The target was a helix-turn-helix protein from Paenibacillus.

Target sequence: MTISKREEWTRKLKRKAFKYKWAKLYIACEEINMIWKEPHVEEFREMWKAGLSIREIAEYFDRGTDEVMILAMDQAKQKLIKSRPGGVWGV

Starting binder: SSEEEWKKDLLILMIEFALLKLREELEESGEFDENAPTYQELLSYLEAIMNATSLEEAIRIYNEFMDELEENYPELAEKLKEIFSEFVKVVKS

In silico complex, binder last:
């Protein structure tokens, strides 16, 4: 299958527009899973109170640090957790 | 004042989230230096917001942090602004 030179050039221009070094216009969608089972949210709160780092919590659940941090911000918004000594890095 | 305290806690978490993600990206690229002046300046906002005595001061410190982050790491700052947008609305409501 052969595409025309004009079509090839058009495809290159589209890829170049996505690859600008300041490319804040479009970044490939990073998939963030917002869904948590309620028992896992309860475990998250226990780990947060116990001082586990966000990285440790993410490893336990096999989830991304982004996903755990969004959960943490949601739980803080609902007044179910507070900032803690050591913050996201834990103790 | 308890409503202002939890809003301040939320802003603190947002700064911490940004610093965590910044460190992760720099470590992934092999560029992380905990002593780098730009990193230390961004980290200082965490101490500043923890010591803020009003929600208005905490919001100002958060905004300055995000402006500084955007100046030095514009791609990360834009991503985080999208994630933070709903939480910022809650804090400012």

All structures and binding effects here came from prediction, so they are plausible estimates and not measurements.

The first mutant was Glu70Asp, and the call on predicted binding was flat. Neither acid made steady contact with the target from this spot in binder helix 3, so shortening the side chain presumably mattered little. The starting design remained the baseline.

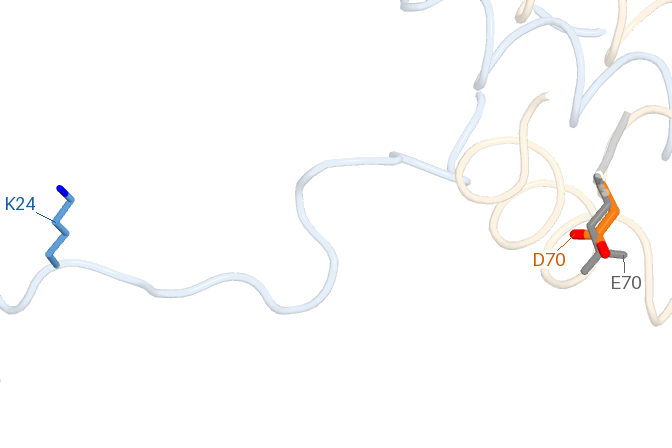
Glu70Asp with target Lys24; in the close-ups, the old side chain is gray, the new one orange and target residues blue. Here and below, any dashes link polar atoms that lie close in one sampled model; the discussion ignores those that don't recur across predictions.

The Ile12Ala mutant was dropped, with much weaker predicted binding. Ile12, in binder helix 1, had only grazed target Ser83, yet with alanine the binder could not be placed reliably. So faint a contact did not explain the loss; isoleucine may also have supported the binder's own fold.

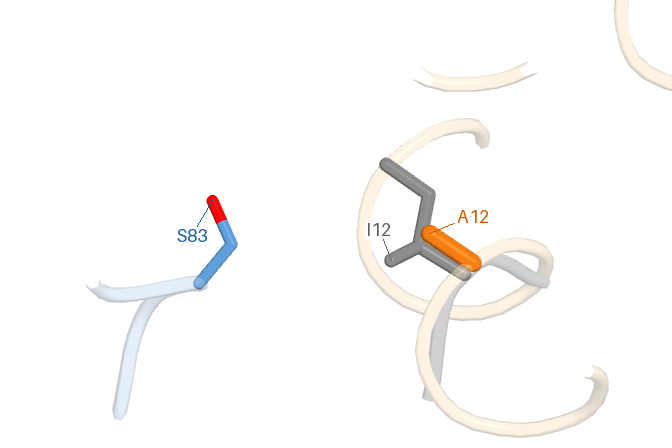
Ile12Ala with target Ser83.

In this binder, Glu78Asp left predicted binding about the same. This helix 4 position had no lasting target contact before or after, and the charge was preserved. The baseline stood.

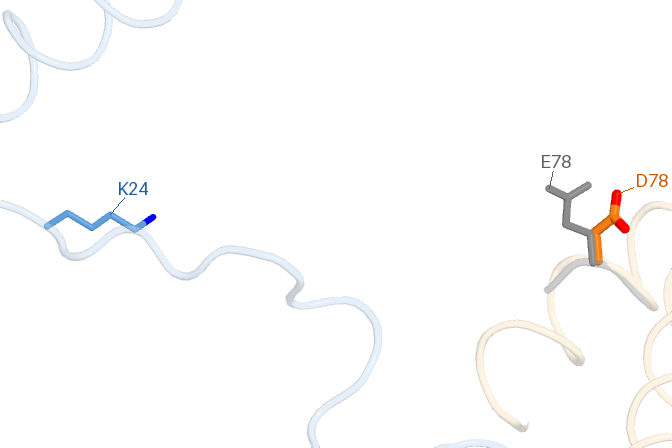
Glu78Asp with target Lys24.

Computationally, the binder carrying Trp6Ala bound better than the baseline. The tryptophan, near the start of helix 1, had rested against target Lys77 and Lys79. Alanine kept only Lys79, but binder Asp9 now packed on target Lys82, and binder Ile12 settled against target Ser83. Removing the large ring may have let the helix sit more snugly along this target loop. This mutant became the baseline.

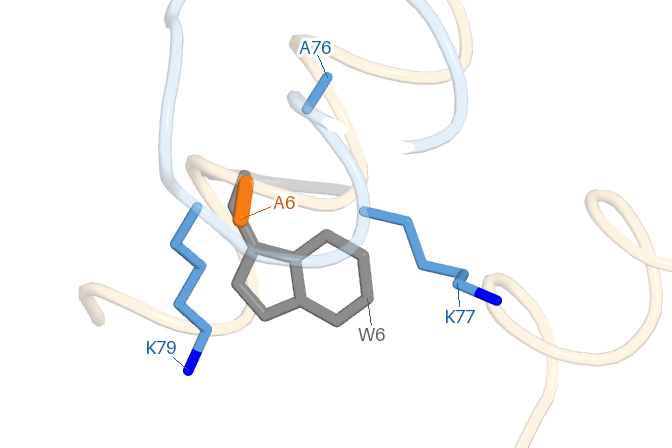
Trp6Ala with target Ala76, Lys77 and Lys79.

Following Glu24Met, the binder was expected to bind much less tightly. Glu24, in helix 1, had packed on target Thr65 and hydrogen-bonded to it, despite the like charge of target Asp66 nearby. Methionine hardly reached Thr65, and binder Ile12 and Leu20 lost their contacts with target Ser83 and Met69, respectively. The hydrogen bond was apparently worth more than relief from the repulsion, and the mutation was discarded.

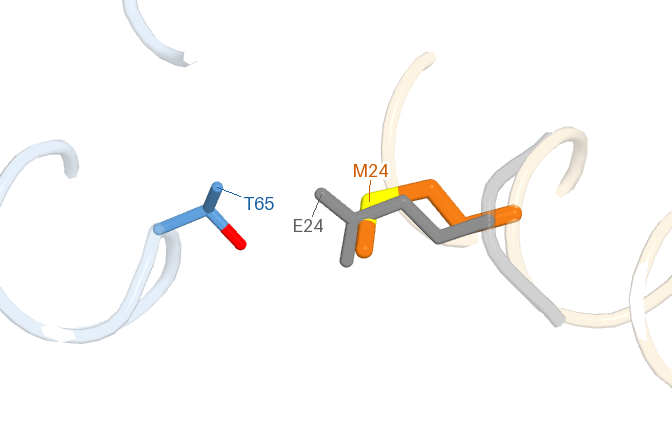
Glu24Met with target Thr65.

The Asp9Leu/Glu27Tyr mutant was modelled as engaging the target far less strongly than the baseline did. In helix 1, Asp9 had packed on target Lys82 and Ser83 and hydrogen-bonded to the serine, while Glu27 had formed a salt bridge with target Arg55. Neither replacement carried a negative charge to suit these basic surroundings, and no dependable pose emerged. The pair was rejected, with each mutation's share of the loss unknown.

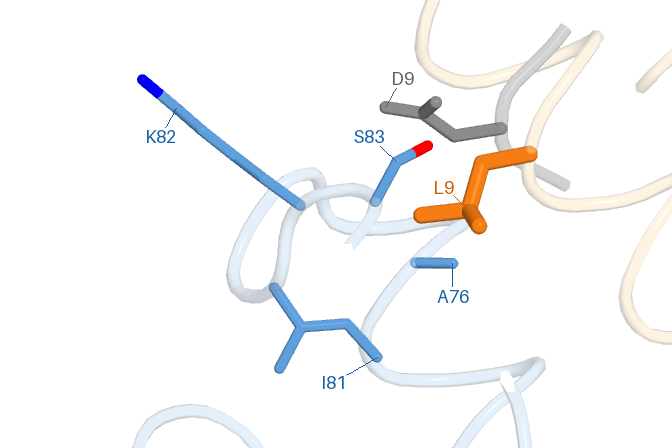
Asp9Leu with target Ala76, Ile81, Lys82 and Ser83.

For Leu20Ile, the call on predicted binding was sharply down. Leu20, in helix 1, had nestled against target Ile54 and Met69, whereas the mutant's placement was uncertain. Isoleucine is just as hydrophobic but branches closer to the backbone, which may have spoiled the fit or strained the helix. Leucine stayed.

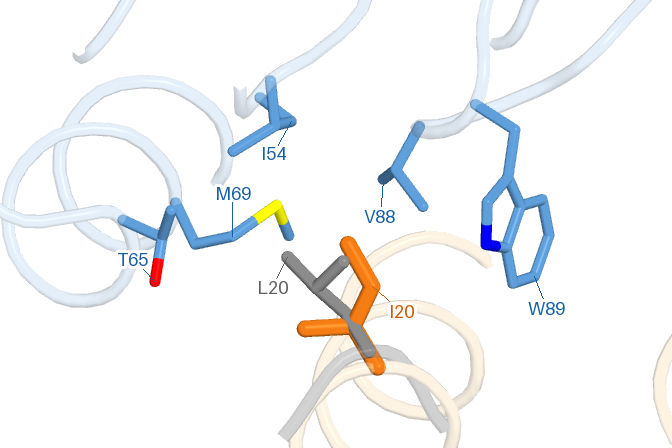
Leu20Ile with target Ile54, Thr65, Met69, Val88 and Trp89.

The Lys21Met mutant was a drop, predicted to bind worse. Lys21, in helix 1, had lain against target Asp66 and formed a salt bridge with it. Methionine packed on target Thr65 and Asp66, and binder Glu24 no longer sat close to the aspartate. These gains evidently did not make up for the lost charge pairing.

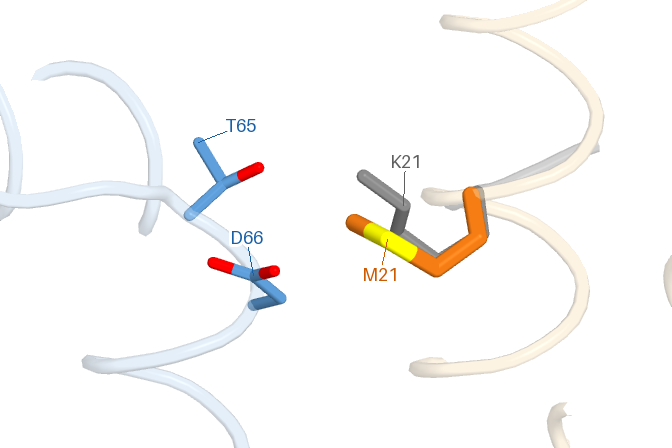
Lys21Met with target Thr65 and Asp66.

In this binder, Phe87Lys greatly reduced predicted binding and was not kept. The ring, in helix 4, had packed on target Met73 and Lys77, while the lysine lay against target Met34 and Ile70 instead. Nearby contacts shifted too: binder Val88 met target Met73 and made a backbone hydrogen bond to Lys77, and binder Leu10 reached Lys77, which binder Val90 left. Binder Leu20 also lost target Met69. A positive charge probably suited the surface between a methionine and another lysine poorly, displacing helix 4.

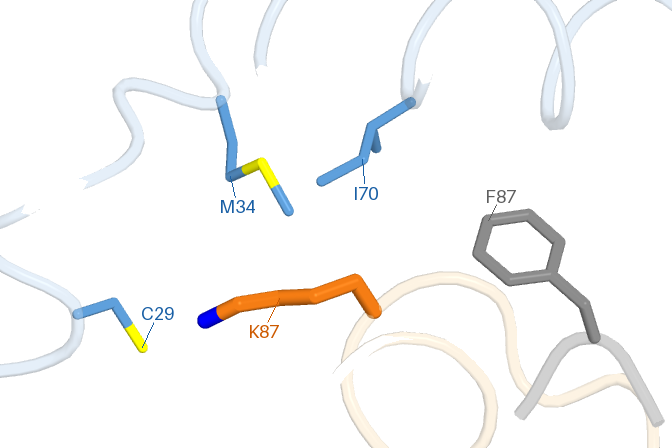
Phe87Lys with target Cys29, Met34 and Ile70, the old binder laid onto the new pose.

Computationally, the binder carrying Glu16Phe/Phe17Asn compared very unfavorably with the baseline and was set aside. In helix 1, Glu16 had packed along target Gly87, Val88 and Trp89 and hydrogen-bonded to the Val88 backbone. Phe17 had covered target Asp66, Met69 and Met73. The mutant had no trustworthy pose. Either the lost hydrogen bond or a small polar group facing the methionines could have been responsible.

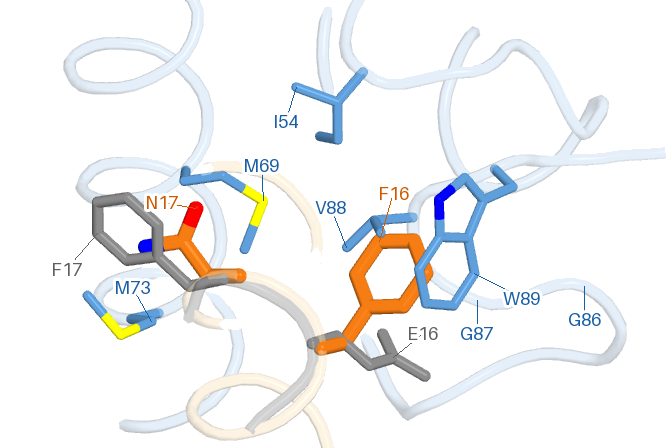
Glu16Phe/Phe17Asn laid onto the earlier design's pose, with target Ile54, Met69, Met73 and Gly86 through Trp89.

Following Phe17Ala/Glu82Lys, the binder was expected to hold the target much less tightly, so the baseline stood. Alanine retained target Met69 but lost Asp66 and Met73. New contacts from binder Leu10 to target Lys77 and from binder Leu13 to target Ala72 did not compensate. Position 82, in binder helix 4, had no steady target contact with either charge. The missing ring was therefore the likelier cause, although it was not tested alone.

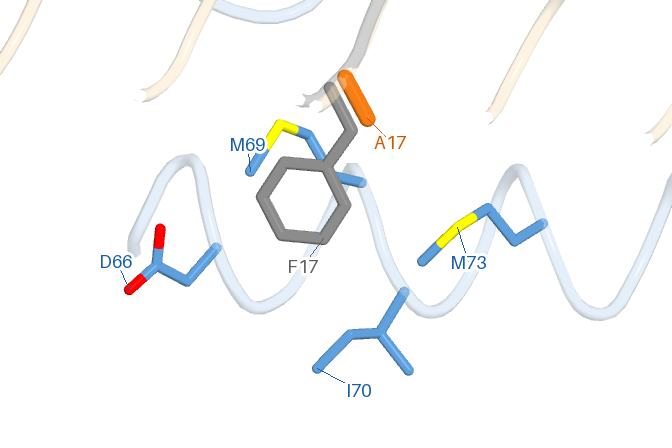
Phe17Ala with target Asp66, Met69, Ile70 and Met73.

The Phe87Trp mutant was modelled as engaging the target more strongly than the baseline did, and it took over that role. Tryptophan kept the packing on target Met73 and Lys77 and extended it to Asp74. The broader ring seemed to cover this target helix better, even though binder Glu16 lost contact with target Trp89 and binder Ile83 with target Ile70. Together with the lysine result, this suggested a site suited to a large aromatic group.

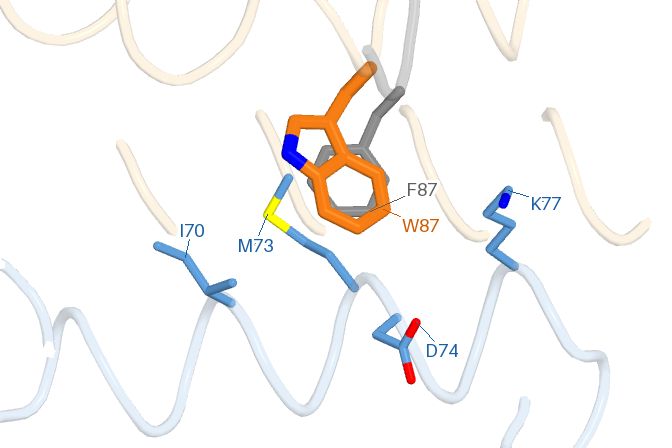
Phe87Trp with target Ile70, Met73, Asp74 and Lys77.

For Glu3Tyr/Ala6Phe, the call on predicted binding was steeply down. At the start of helix 1, Glu3 had formed a salt bridge with target Lys79, and Ala6 had packed on the same lysine. With both rings present, the binder found no convincing placement, and the pair was rejected. Crowding may have contributed, but the starting design had accommodated tryptophan at position 6, so the lost charge was also suspect.

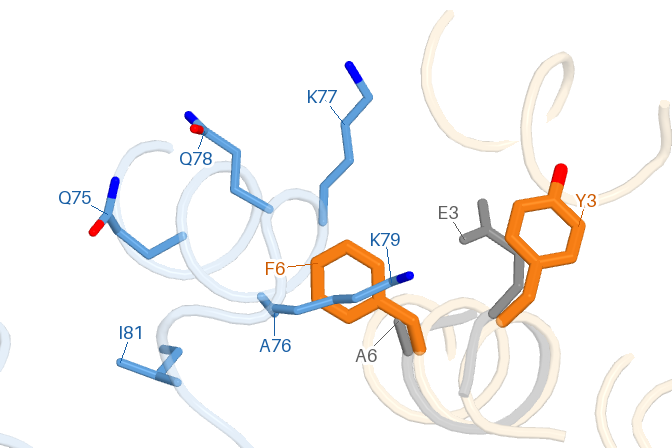
Glu3Tyr/Ala6Phe laid onto the earlier design's pose, with target Gln75 through Lys79 and Ile81.

The Lys21Gln mutant was dropped, its predicted binding far weaker. Glutamine is polar but cannot replace lysine's salt bridge to target Asp66, and the pose became uncertain. As with methionine, the result pointed to a need for positive charge here, though the contacts did not explain why this loss was larger.

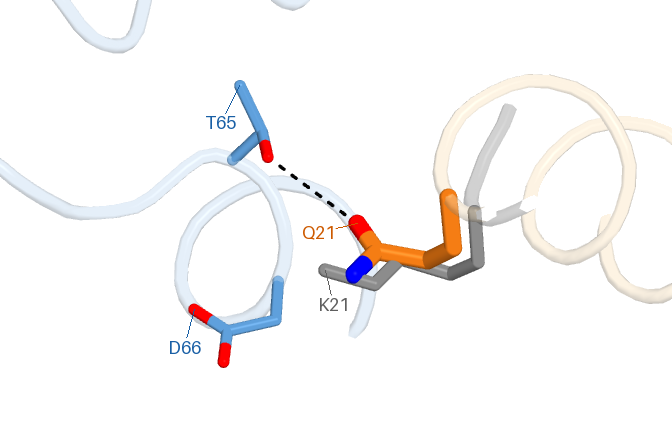
Lys21Gln with target Thr65 and Asp66.

In this binder, Gln40Lys did not appreciably alter predicted binding. Neither side chain made steady contact with the target from helix 2, so the added charge presumably had no partner there. The baseline was unchanged.

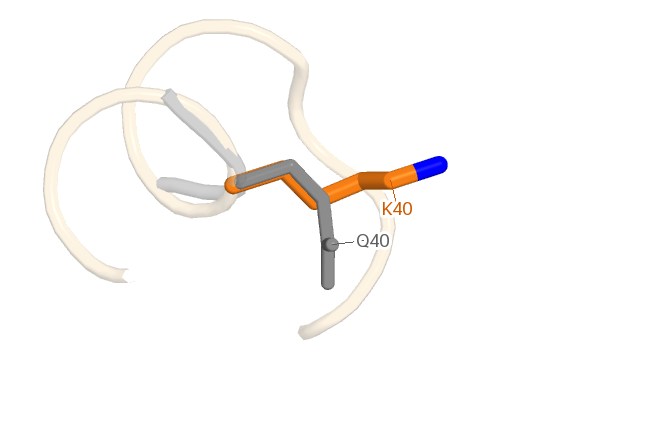
Gln40Lys, with no target residue near enough to be drawn.

Computationally, the binder carrying Glu3Asp/Arg23Gln compared favorably with the baseline and replaced it. The shorter Asp3 preserved the salt bridge to target Lys79. Further along helix 1, Arg23 had made no steady target contact, whereas glutamine hydrogen-bonded to target Trp89. Binder Asp9 lost its packing on target Ser83 while keeping the hydrogen bond, and binder Leu20 lost target Met69. The new bond to Trp89 was a plausible source of the gain, but the two mutations were never separated.

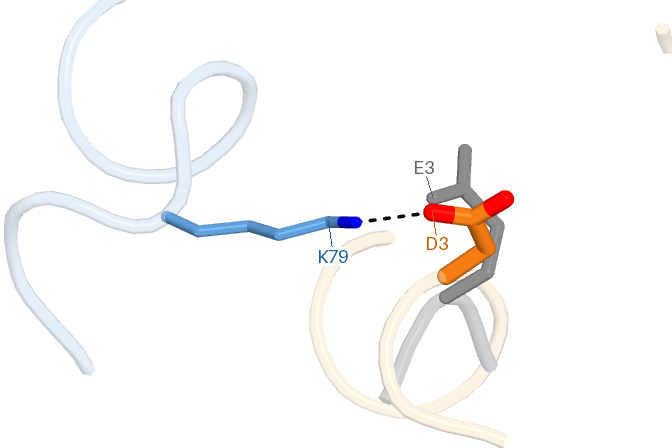
Glu3Asp with target Lys79.

The best design overall carried Glu3Asp/Trp6Ala/Arg23Gln/Phe87Trp. It had a confidently modelled interface and was predicted to bind far better than the starting design.

Final binder: SSDEEAKKDLLILMIEFALLKLQEELEESGEFDENAPTYQELLSYLEAIMNATSLEEAIRIYNEFMDELEENYPELAEKLKEIFSEWVKVVKS

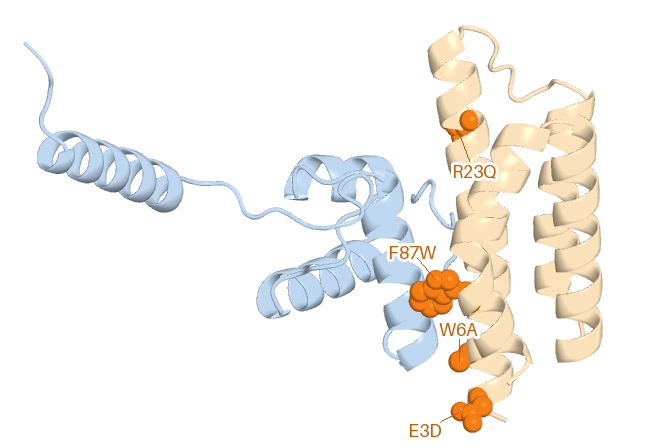
The final complex, with the target pale blue, the binder pale orange and side chains that differ from the start as orange spheres.

The predictions favored an interface carried by binder helices 1 and 4, with a hydrophobic center on target Met73. Binder Leu10, Leu13, Met14, Phe17, Phe84 and Trp87 all packed on that methionine. Tryptophan was the best residue tried at binder position 87, and the results supported keeping a ring at 17, isoleucine at 12 and leucine at 20, against target Ile54. At position 6, beside target Lys79, small alanine was preferred to tryptophan.

Around this center, the predictions favored matched polar partners. Binder Lys21 paired with target Asp66, and binder Glu24 hydrogen-bonded to target Thr65. Tested only in paired mutations, and so less certain, were acids at binder positions 3, 9, 16 and 27, meeting target Lys79, Ser83, the Val88 backbone and Arg55, respectively, and binder Gln23 facing target Trp89. The changes to avoid were neutralizing binder position 21, replacing these acids with hydrophobic or aromatic groups, shrinking or reshaping the well-fitted hydrophobic residues, and putting lysine at 87. The substitutions tried at binder positions 40, 70 and 78, which lacked steady target contacts, made little predicted difference.